# Editing a nanobody against SdhE

The target was the FAD assembly factor SdhE from Gammaproteobacteria.

Target sequence: MSIRPEPSKLRWRCRRGTKELDTLTERYLDDHYAAASLAEQCAFAQLLELQDPELYKILTREHVPDDALVKSIVEKINQT

Starting nanobody (numbered sequentially, like the target): EVQLVESGGGLVQAGGSLRLSCVASGITSSLGFMAWYRQPPGNERDWVATIVGEFTTYADSVKGRFTVSRDNAKNTLYLQMNSLEPEDTATYYCWDYTRAIWGQGTLVTVSS

Predicted structure:
């Protein structure tokens, strides 16, 4: 991974069709993505490739994988 | 020090199957966030599949044919490739998102 995923491309992938997922994913992109490490940026982009039910469980803390990058993203997304 | 070593590549006829392995050494935790990528001859590295926790996702070109899995007891990531096509010819790499490391790759050649 040598190239940061483009924020504009990610933004339209944040539009999942539910208010909860759209809000959570766009908030991360708006508030945290630019300052995140390249590794976390790539991880966020890959989380957006998951199906909506799986992504929802991760982002709402119903089921958070035991992985440092995922935990960091989930923590940041749930900050208000 | 963490290293990823892929194996299981080779020459296979179209319609055949292969299982690739990616063995991690030097780790103290699970392989929680991993992916497979491939680089066709003369082309850029393309994403194939991702596993994060128990969830998996696949590139459209491989859905239904490829399956990623993990054996934490062996620190090994697998890619089961079925119904192989000549277009699947590439060097296959595993990627560890958390540690930001690549394996060295294993060549898969699918003959018609």
């Amino acid at each position: 991974m040598s190239i940061r995923p483009e924020p504009s491309k990610l933004r339209w992938r944040c539009r999942r069709g539910t208010k909860e997922l759209d809000t959570l994913t766009e908030r991360y992109l708006d508030d945290h993505y630019a300052a995140a490490s390249l590794a976390e940026q790539c991880a966020f982009a890959q989380l957006l490739e998951l199906q909506d039910p799986e992504l929802y469980k991760i982002l709402t803390r119903e089921h958070v994988p035991d992985d440092a990058l995922v935990k960091s993203i989930v923590e940041k997304i749930n900050q208000t | 020090e963490v290293q990823l070593v892929e194996s299981g590549g080779g020459l296979v006829q179209a319609g055949g199957s292969l299982r690739l392995s990616c063995v991690a050494s030097g780790i103290t935790s699970s392989l929680g966030f991993m992916a497979w990528y491939r680089q066709p001859p003369g082309n850029e590295r393309d994403w194939v599949a991702t596993i994060v926790g128990e969830f998996t996702t696949y590139a459209d070109s491989v859905k239904g044919r490829f399956t990623v899995s993990r054996d934490n007891a062996k620190n090994t990531l697998y890619l089961q490739m079925n119904s192989l096509e000549p277009e699947d010819t590439a060097t296959y790499y595993c990627w560890d998102y958390t540690r930001a490391i690549w394996g060295q790759g294993t060549l898969v050649t699918v003959s018609s």

All structures and outcomes here were computed predictions, untested by experiment.

## 1. Position 54

The edit was E to T at position 54 in the binder's CDR2, where the glutamate hydrogen-bonded to target H63. Seemingly, the variant's predicted affinity was lower than that of the template (the best design so far, here the starting one). Threonine hardly reached H63, probably being too short to keep the bond.

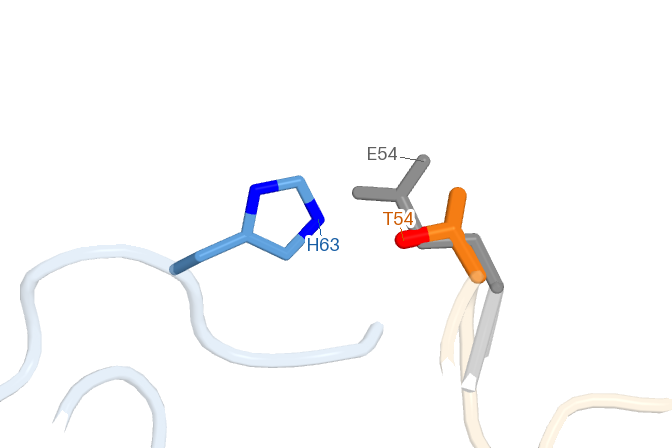
E to T at position 54 beside H63, with the old side chain gray, the new one orange and target residues blue. In every panel, a dashed line is a polar contact in that particular model; the discussion ignores those that don't recur across predictions.

## 2. Position 100

A to T at position 100 replaced a CDR3 alanine that had no steady target contact. For this variant, predicted affinity rose, and it became the template. Threonine rested against target A39, plausibly adding useful contact along that helix. Binder E54 lost its hold on H63, so that bond was apparently dispensable.

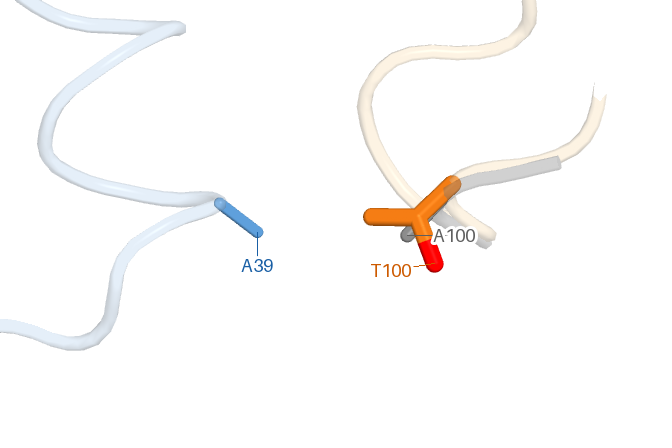
A to T at position 100, with target A39.

## 3. Position 58

Y to F at position 58 removed the hydroxyl from a CDR2 tyrosine with no lasting target contact. Relative to the template, modelled binding deteriorated. Phenylalanine made no lasting contact either, so the contacts offered no explanation.

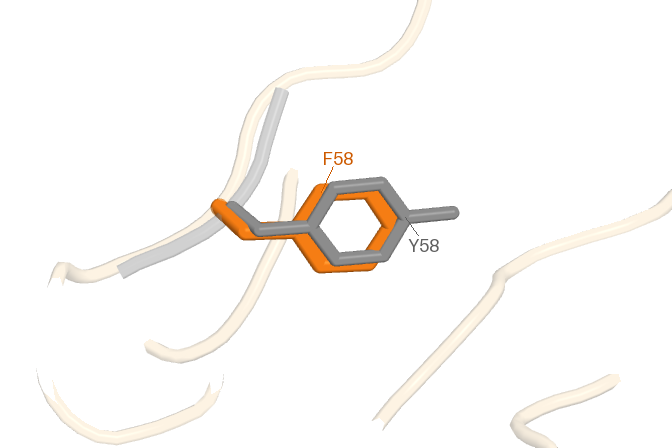
Y to F at position 58, with no target residue near enough to draw.

## 4. Positions 32 and 97

This variant combined G to N at position 32 (CDR1) with Y to T at position 97 (CDR3). The glycine had grazed target D66 and D67, while the tyrosine lay against C42 and Q46, hydrogen-bonding to the latter. The takeaway: predicted binding improved, and both edits joined the template.

N32 hydrogen-bonded to the backbone of D66. T97 kept the Q46 bond and sat against C42 and A43, while binder W95 gained contact with target I3 and C42. A new polar anchor or a closer fit to the helix could have been responsible.

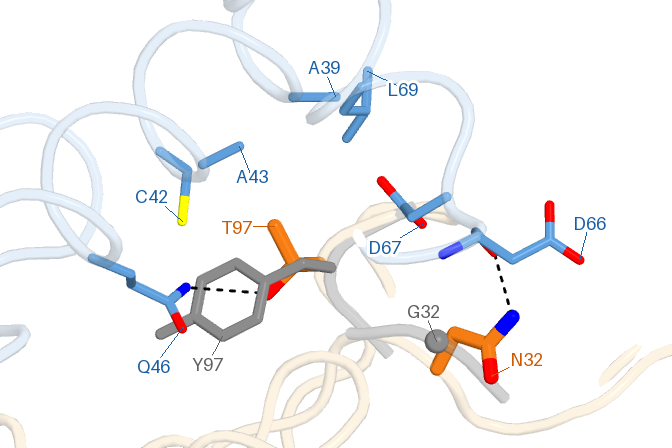
G to N at position 32 and Y to T at position 97, with target C42, A43, Q46, D66 and D67.

## 5. Positions 52, 55 and 57

CDR2 received V to I at position 52, F to L at position 55 and T to Y at position 57. The valine had touched target L50 and P65, and the phenylalanine E54, I58, H63 and P65. The threonine had touched E49 and L50, bonding to E49's backbone. Here was the deal: the variant was predicted to bind better, and became the template.

The pose shifted. I52 met P65, D67 and V70, L55 met H63 and P65, and Y57 covered L50, E54 and I58. Binder N32 and Y37 gained hydrogen bonds to target D67 and Q46 respectively, while T97 lost its bond to Q46. Better coverage of this partly hydrophobic surface may have helped, though no single edit could be credited.

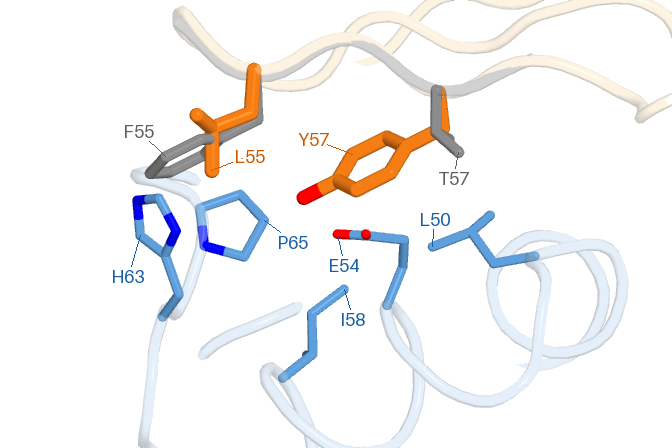
F to L at position 55 and T to Y at position 57, with target L50, E54, I58, H63 and P65 and the old binder laid onto the new pose.

## 6. Positions 52, 57 and 100

The edits were I to F at position 52, Y to T at position 57 and T to A at position 100. I52 had touched target P65, D67 and V70; Y57 had covered L50, E54 and I58; and T100 now lay along L38, A39 and C42. Introduced together, they were a large setback for predicted binding.

F52 moved toward L47 and L50, T57 returned to E49, and A100 kept only A39. Binder N32 also lost its hydrogen bonds. Contacts thinned in several places, leaving the blame unclear.

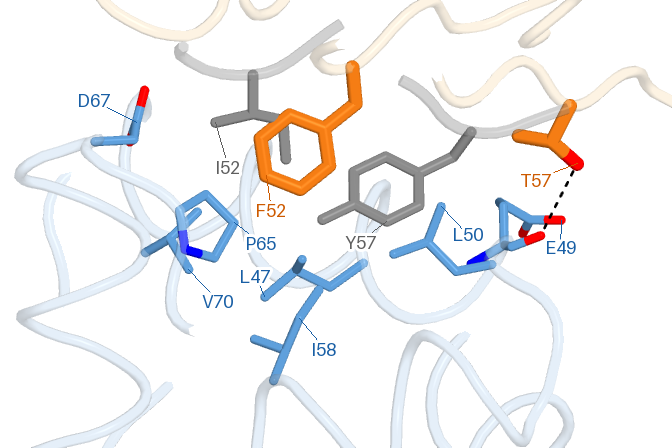
I to F at position 52 and Y to T at position 57, with target L47, E49, L50, I58, P65 and V70.

## 7. Positions 33 and 95

F to R at position 33 (CDR1) came with W to L at position 95 (CDR3). The phenylalanine had lain against target A43, Q46, D67 and V70, and the tryptophan against I3 and C42. Compared with the template, computed affinity appeared far lower.

R33 kept A43 and formed a salt bridge with D67, but L95 merely brushed Q46, and binder T97 left C42 and A43. The salt bridge presumably could not repay the lost nonpolar packing.

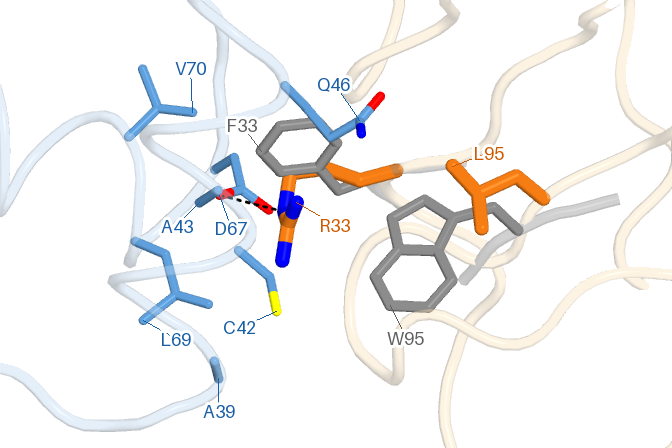
F to R at position 33 and W to L at position 95, with target C42, A43, Q46, D67 and V70.

## 8. Position 55

L to F at position 55 restored the original residue where leucine touched target H63 and P65. Predicted affinity stayed about level, and the template kept leucine. Phenylalanine met the same residues, suggesting that either hydrophobic side chain sufficed.

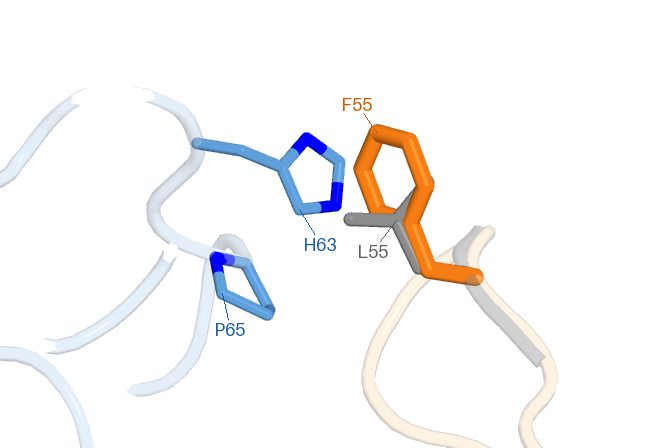
L to F at position 55, with target H63 and P65.

## 9. Position 33

F to L at position 33 replaced the ring lying against target A43, Q46, D67 and V70. Modelled binding was essentially unchanged, so the template stood. Leucine retained A43 and D67, and binder T98 picked up target L69. An aromatic ring did not seem necessary here.

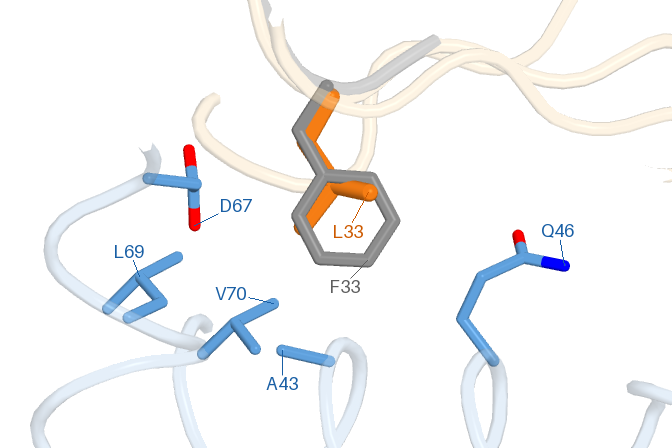
F to L at position 33, with target A43, Q46, D67, L69 and V70.

## 10. Positions 32 and 50

N to G at position 32 was paired with T to I at position 50 (CDR2). The asparagine had hydrogen-bonded to target D66's backbone and to D67, and the threonine to Q46. The upshot was that predicted binding held about steady, and neither edit was kept.

Both new residues made only glancing contact. Binder Y37 also lost its bond to Q46, but W95 gained one. Either the lost bonds mattered little or the rearrangement compensated.

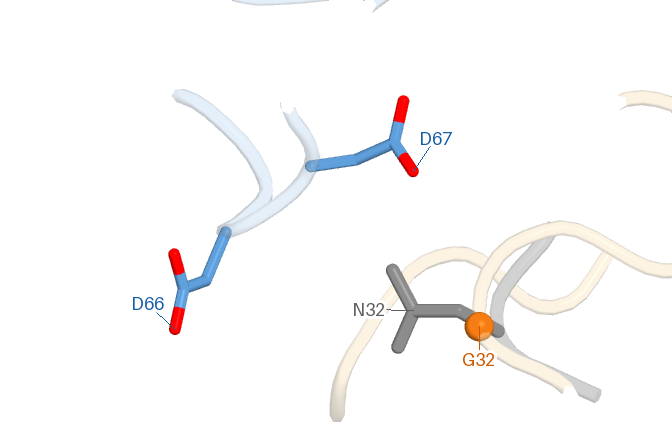
N to G at position 32, with target D66 and D67.

## 11. Positions 52, 55 and 97

This variant carried I to H at position 52, L to I at position 55 and T to I at position 97. I52 had touched target P65, D67 and V70, L55 had touched H63 and P65, and T97 had touched C42 and A43. It was predicted to bind the target much worse.

H52 lost D67, I55 lost P65, and I97 added Q46. Binder N32 also lost its bond to D66. A poorer fit against the target's H63 to D67 loop was one possible cause.

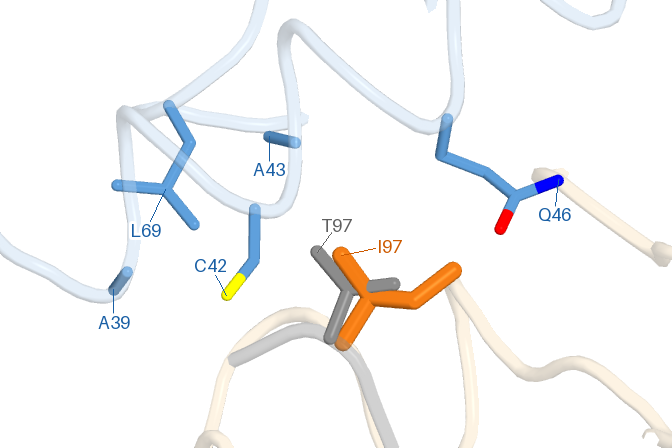
T to I at position 97, with target A39, C42, A43, Q46 and L69.

## 12. Position 57, isoleucine

Y to I at position 57 replaced the ring spanning target L50, E54 and I58. In this binder, the edit was a setback for predicted binding. Isoleucine kept L50 and E54 but missed I58, although that alone did not establish the cause.

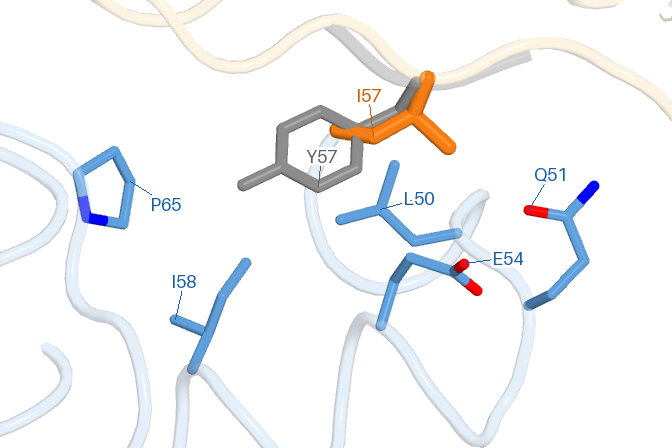
Y to I at position 57, with target L50, E54 and I58.

## 13. Position 57, methionine

Y to M at position 57 put a flexible chain in place of the same ring over L50, E54 and I58. Seemingly, predicted affinity was lower than the template's. Methionine also missed I58, and binder L55 lost target H63. Hydrophobic character alone was apparently not enough.

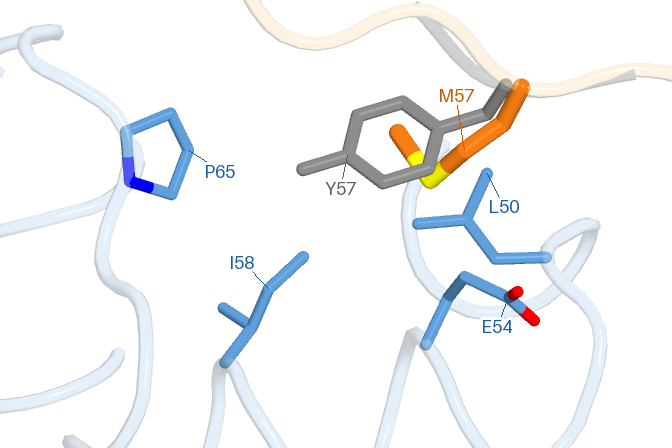
Y to M at position 57, with target L50, E54 and I58.

## 14. Position 59

A to Y at position 59 enlarged a CDR2 residue that only skimmed target Q51. Computed affinity stayed roughly level, and the edit was dropped. Tyrosine also just skimmed Q51, so its extra bulk probably found little to grip.

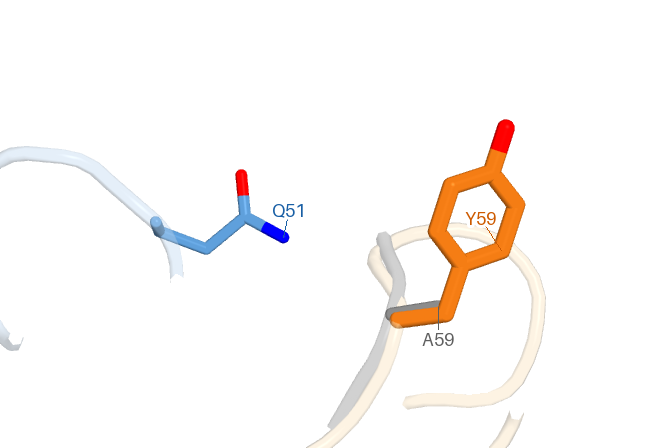
A to Y at position 59, with target Q51.

## 15. Position 57, valine

Y to V at position 57 shrank the side chain covering target L50, E54 and I58. Relative to the template, predicted binding was about unchanged, and tyrosine stayed. Valine kept L50 and E54 and lost I58, while binder L55 lost H63, just as with methionine. Reaching I58 therefore seemed optional, and the contacts did not explain why valine fared better than isoleucine or methionine.

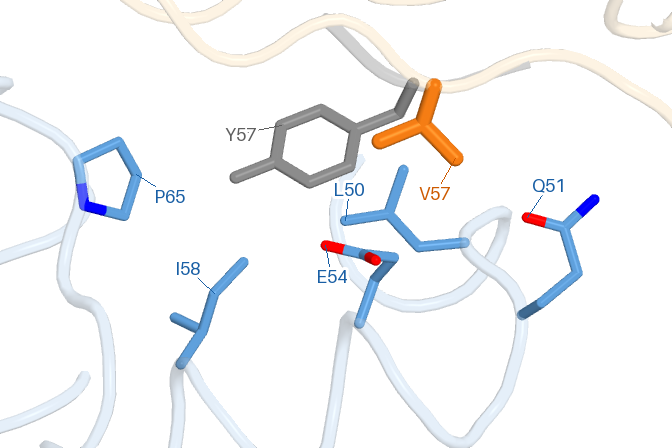
Y to V at position 57, with target L50, E54 and I58.

## 16. Positions 52 and 55

I to F at position 52 came with L to T at position 55. Both old residues had touched target P65, with I52 also meeting D67 and V70, and L55 meeting H63. The takeaway: modelled binding deteriorated sharply.

F52 traded D67 for L47, T55 hydrogen-bonded to H63 but left P65, and binder Y57 lost target I58. The ring may have been too bulky, or threonine too small and polar.

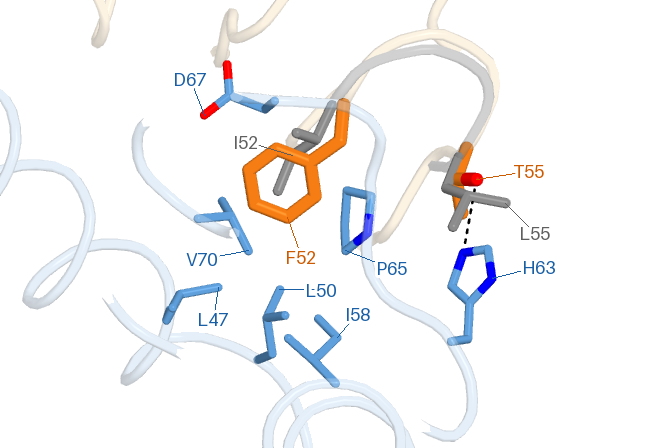
I to F at position 52 and L to T at position 55, with target L47, H63, P65, D67 and V70.

## 17. Position 50

T to P at position 50 replaced the threonine hydrogen-bonded to target Q46. This variant was predicted to bind far worse. Proline still touched Q46 but made no bond, and binder N32 and Y37 lost theirs. Variant 10 had tolerated similar losses, so the likelier cause was proline distorting the strand leading into CDR2.

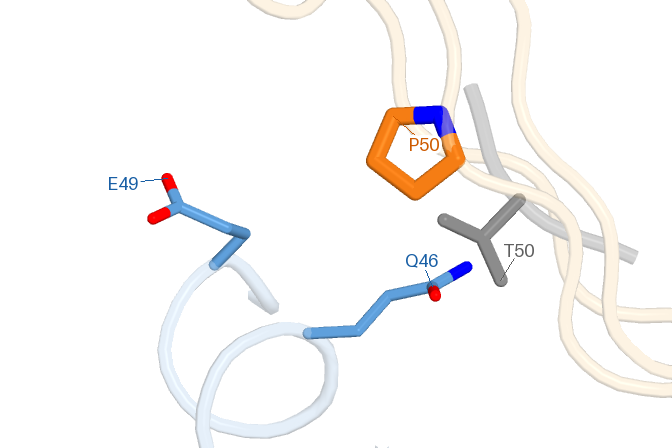
T to P at position 50, with target Q46 and E49.

## 18. Position 32

N to Y at position 32 replaced the amide bonded to target D66's backbone and to D67. The edit set predicted binding back. Tyrosine kept the D66 bond and lay against both aspartates, but binder I52 lost target V70 and Y57 lost I58. Since glycine had been tolerated in variant 10, bulk disturbing CDR2 seemed a better explanation than the missing D67 bond.

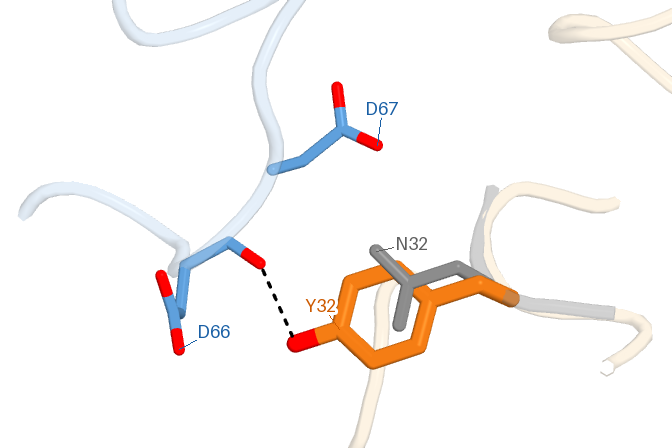
N to Y at position 32, with target D66 and D67.

## 19. Positions 33, 52 and 53

The edits were F to G at position 33, I to P at position 52 and G to R at position 53. F33 and I52 had shared target D67 and V70, with F33 also on A43 and Q46 and I52 on P65, while G53 grazed D66. Predicted affinity appeared far lower than the template's.

The binder adopted a different pose. G33 scarcely met Q46, P52 had no stable contact, and R53 formed a salt bridge with target E49 while sitting near the like-charged R13. Removing the central hydrophobic side chains probably helped unseat it.

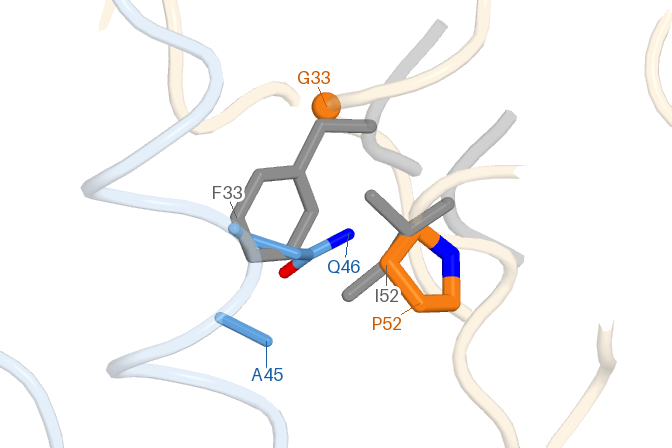
F to G at position 33 and I to P at position 52, with target A45 and Q46 and the old binder laid onto the new pose.

## The best design and what the target wanted

Variant 5 was the best overall, with a confidently modelled interface and far better predicted binding than the start. It carried the edits from variants 2, 4 and 5.

Final sequence: EVQLVESGGGLVQAGGSLRLSCVASGITSSLNFMAWYRQPPGNERDWVATIIGELTYYADSVKGRFTVSRDNAKNTLYLQMNSLEPEDTATYYCWDTTRTIWGQGTLVTVSS

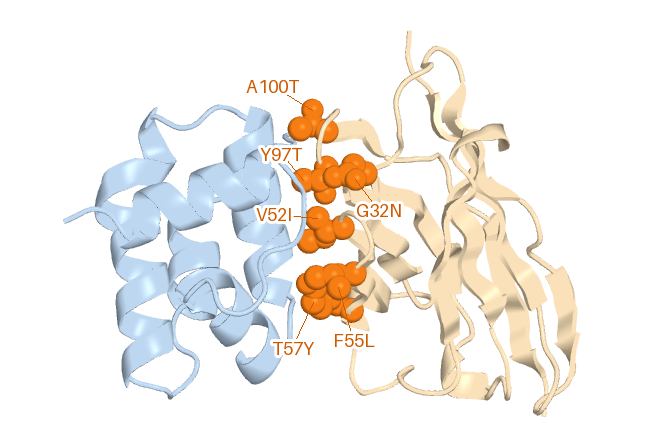
The final complex, with the target pale blue, the binder pale orange and side chains differing from the start as orange spheres.

The predictions favored a hydrophobic center: F or L at binder position 33 against target A43 and D67, I52 against P65 and V70, and L or F at 55 against H63 and P65. Over L50 and E54, position 57 did best with Y or V. In CDR3, W95, T97 and T100 lined the helix around C42, with threonine preferred to alanine at 100. Hydrogen bonds from N32 to D66 and D67, and from Y37 and T50 to Q46, completed the site but looked replaceable.

The predictions argued against proline at 50, tyrosine at 32, isoleucine or methionine at 57 and, in earlier templates, threonine at 54 and phenylalanine at 58. Every variant with F, H or P at 52 fared far worse, as did those with R or G at 33, though always alongside other edits. New salt bridges did not rescue variants that had lost their nonpolar packing.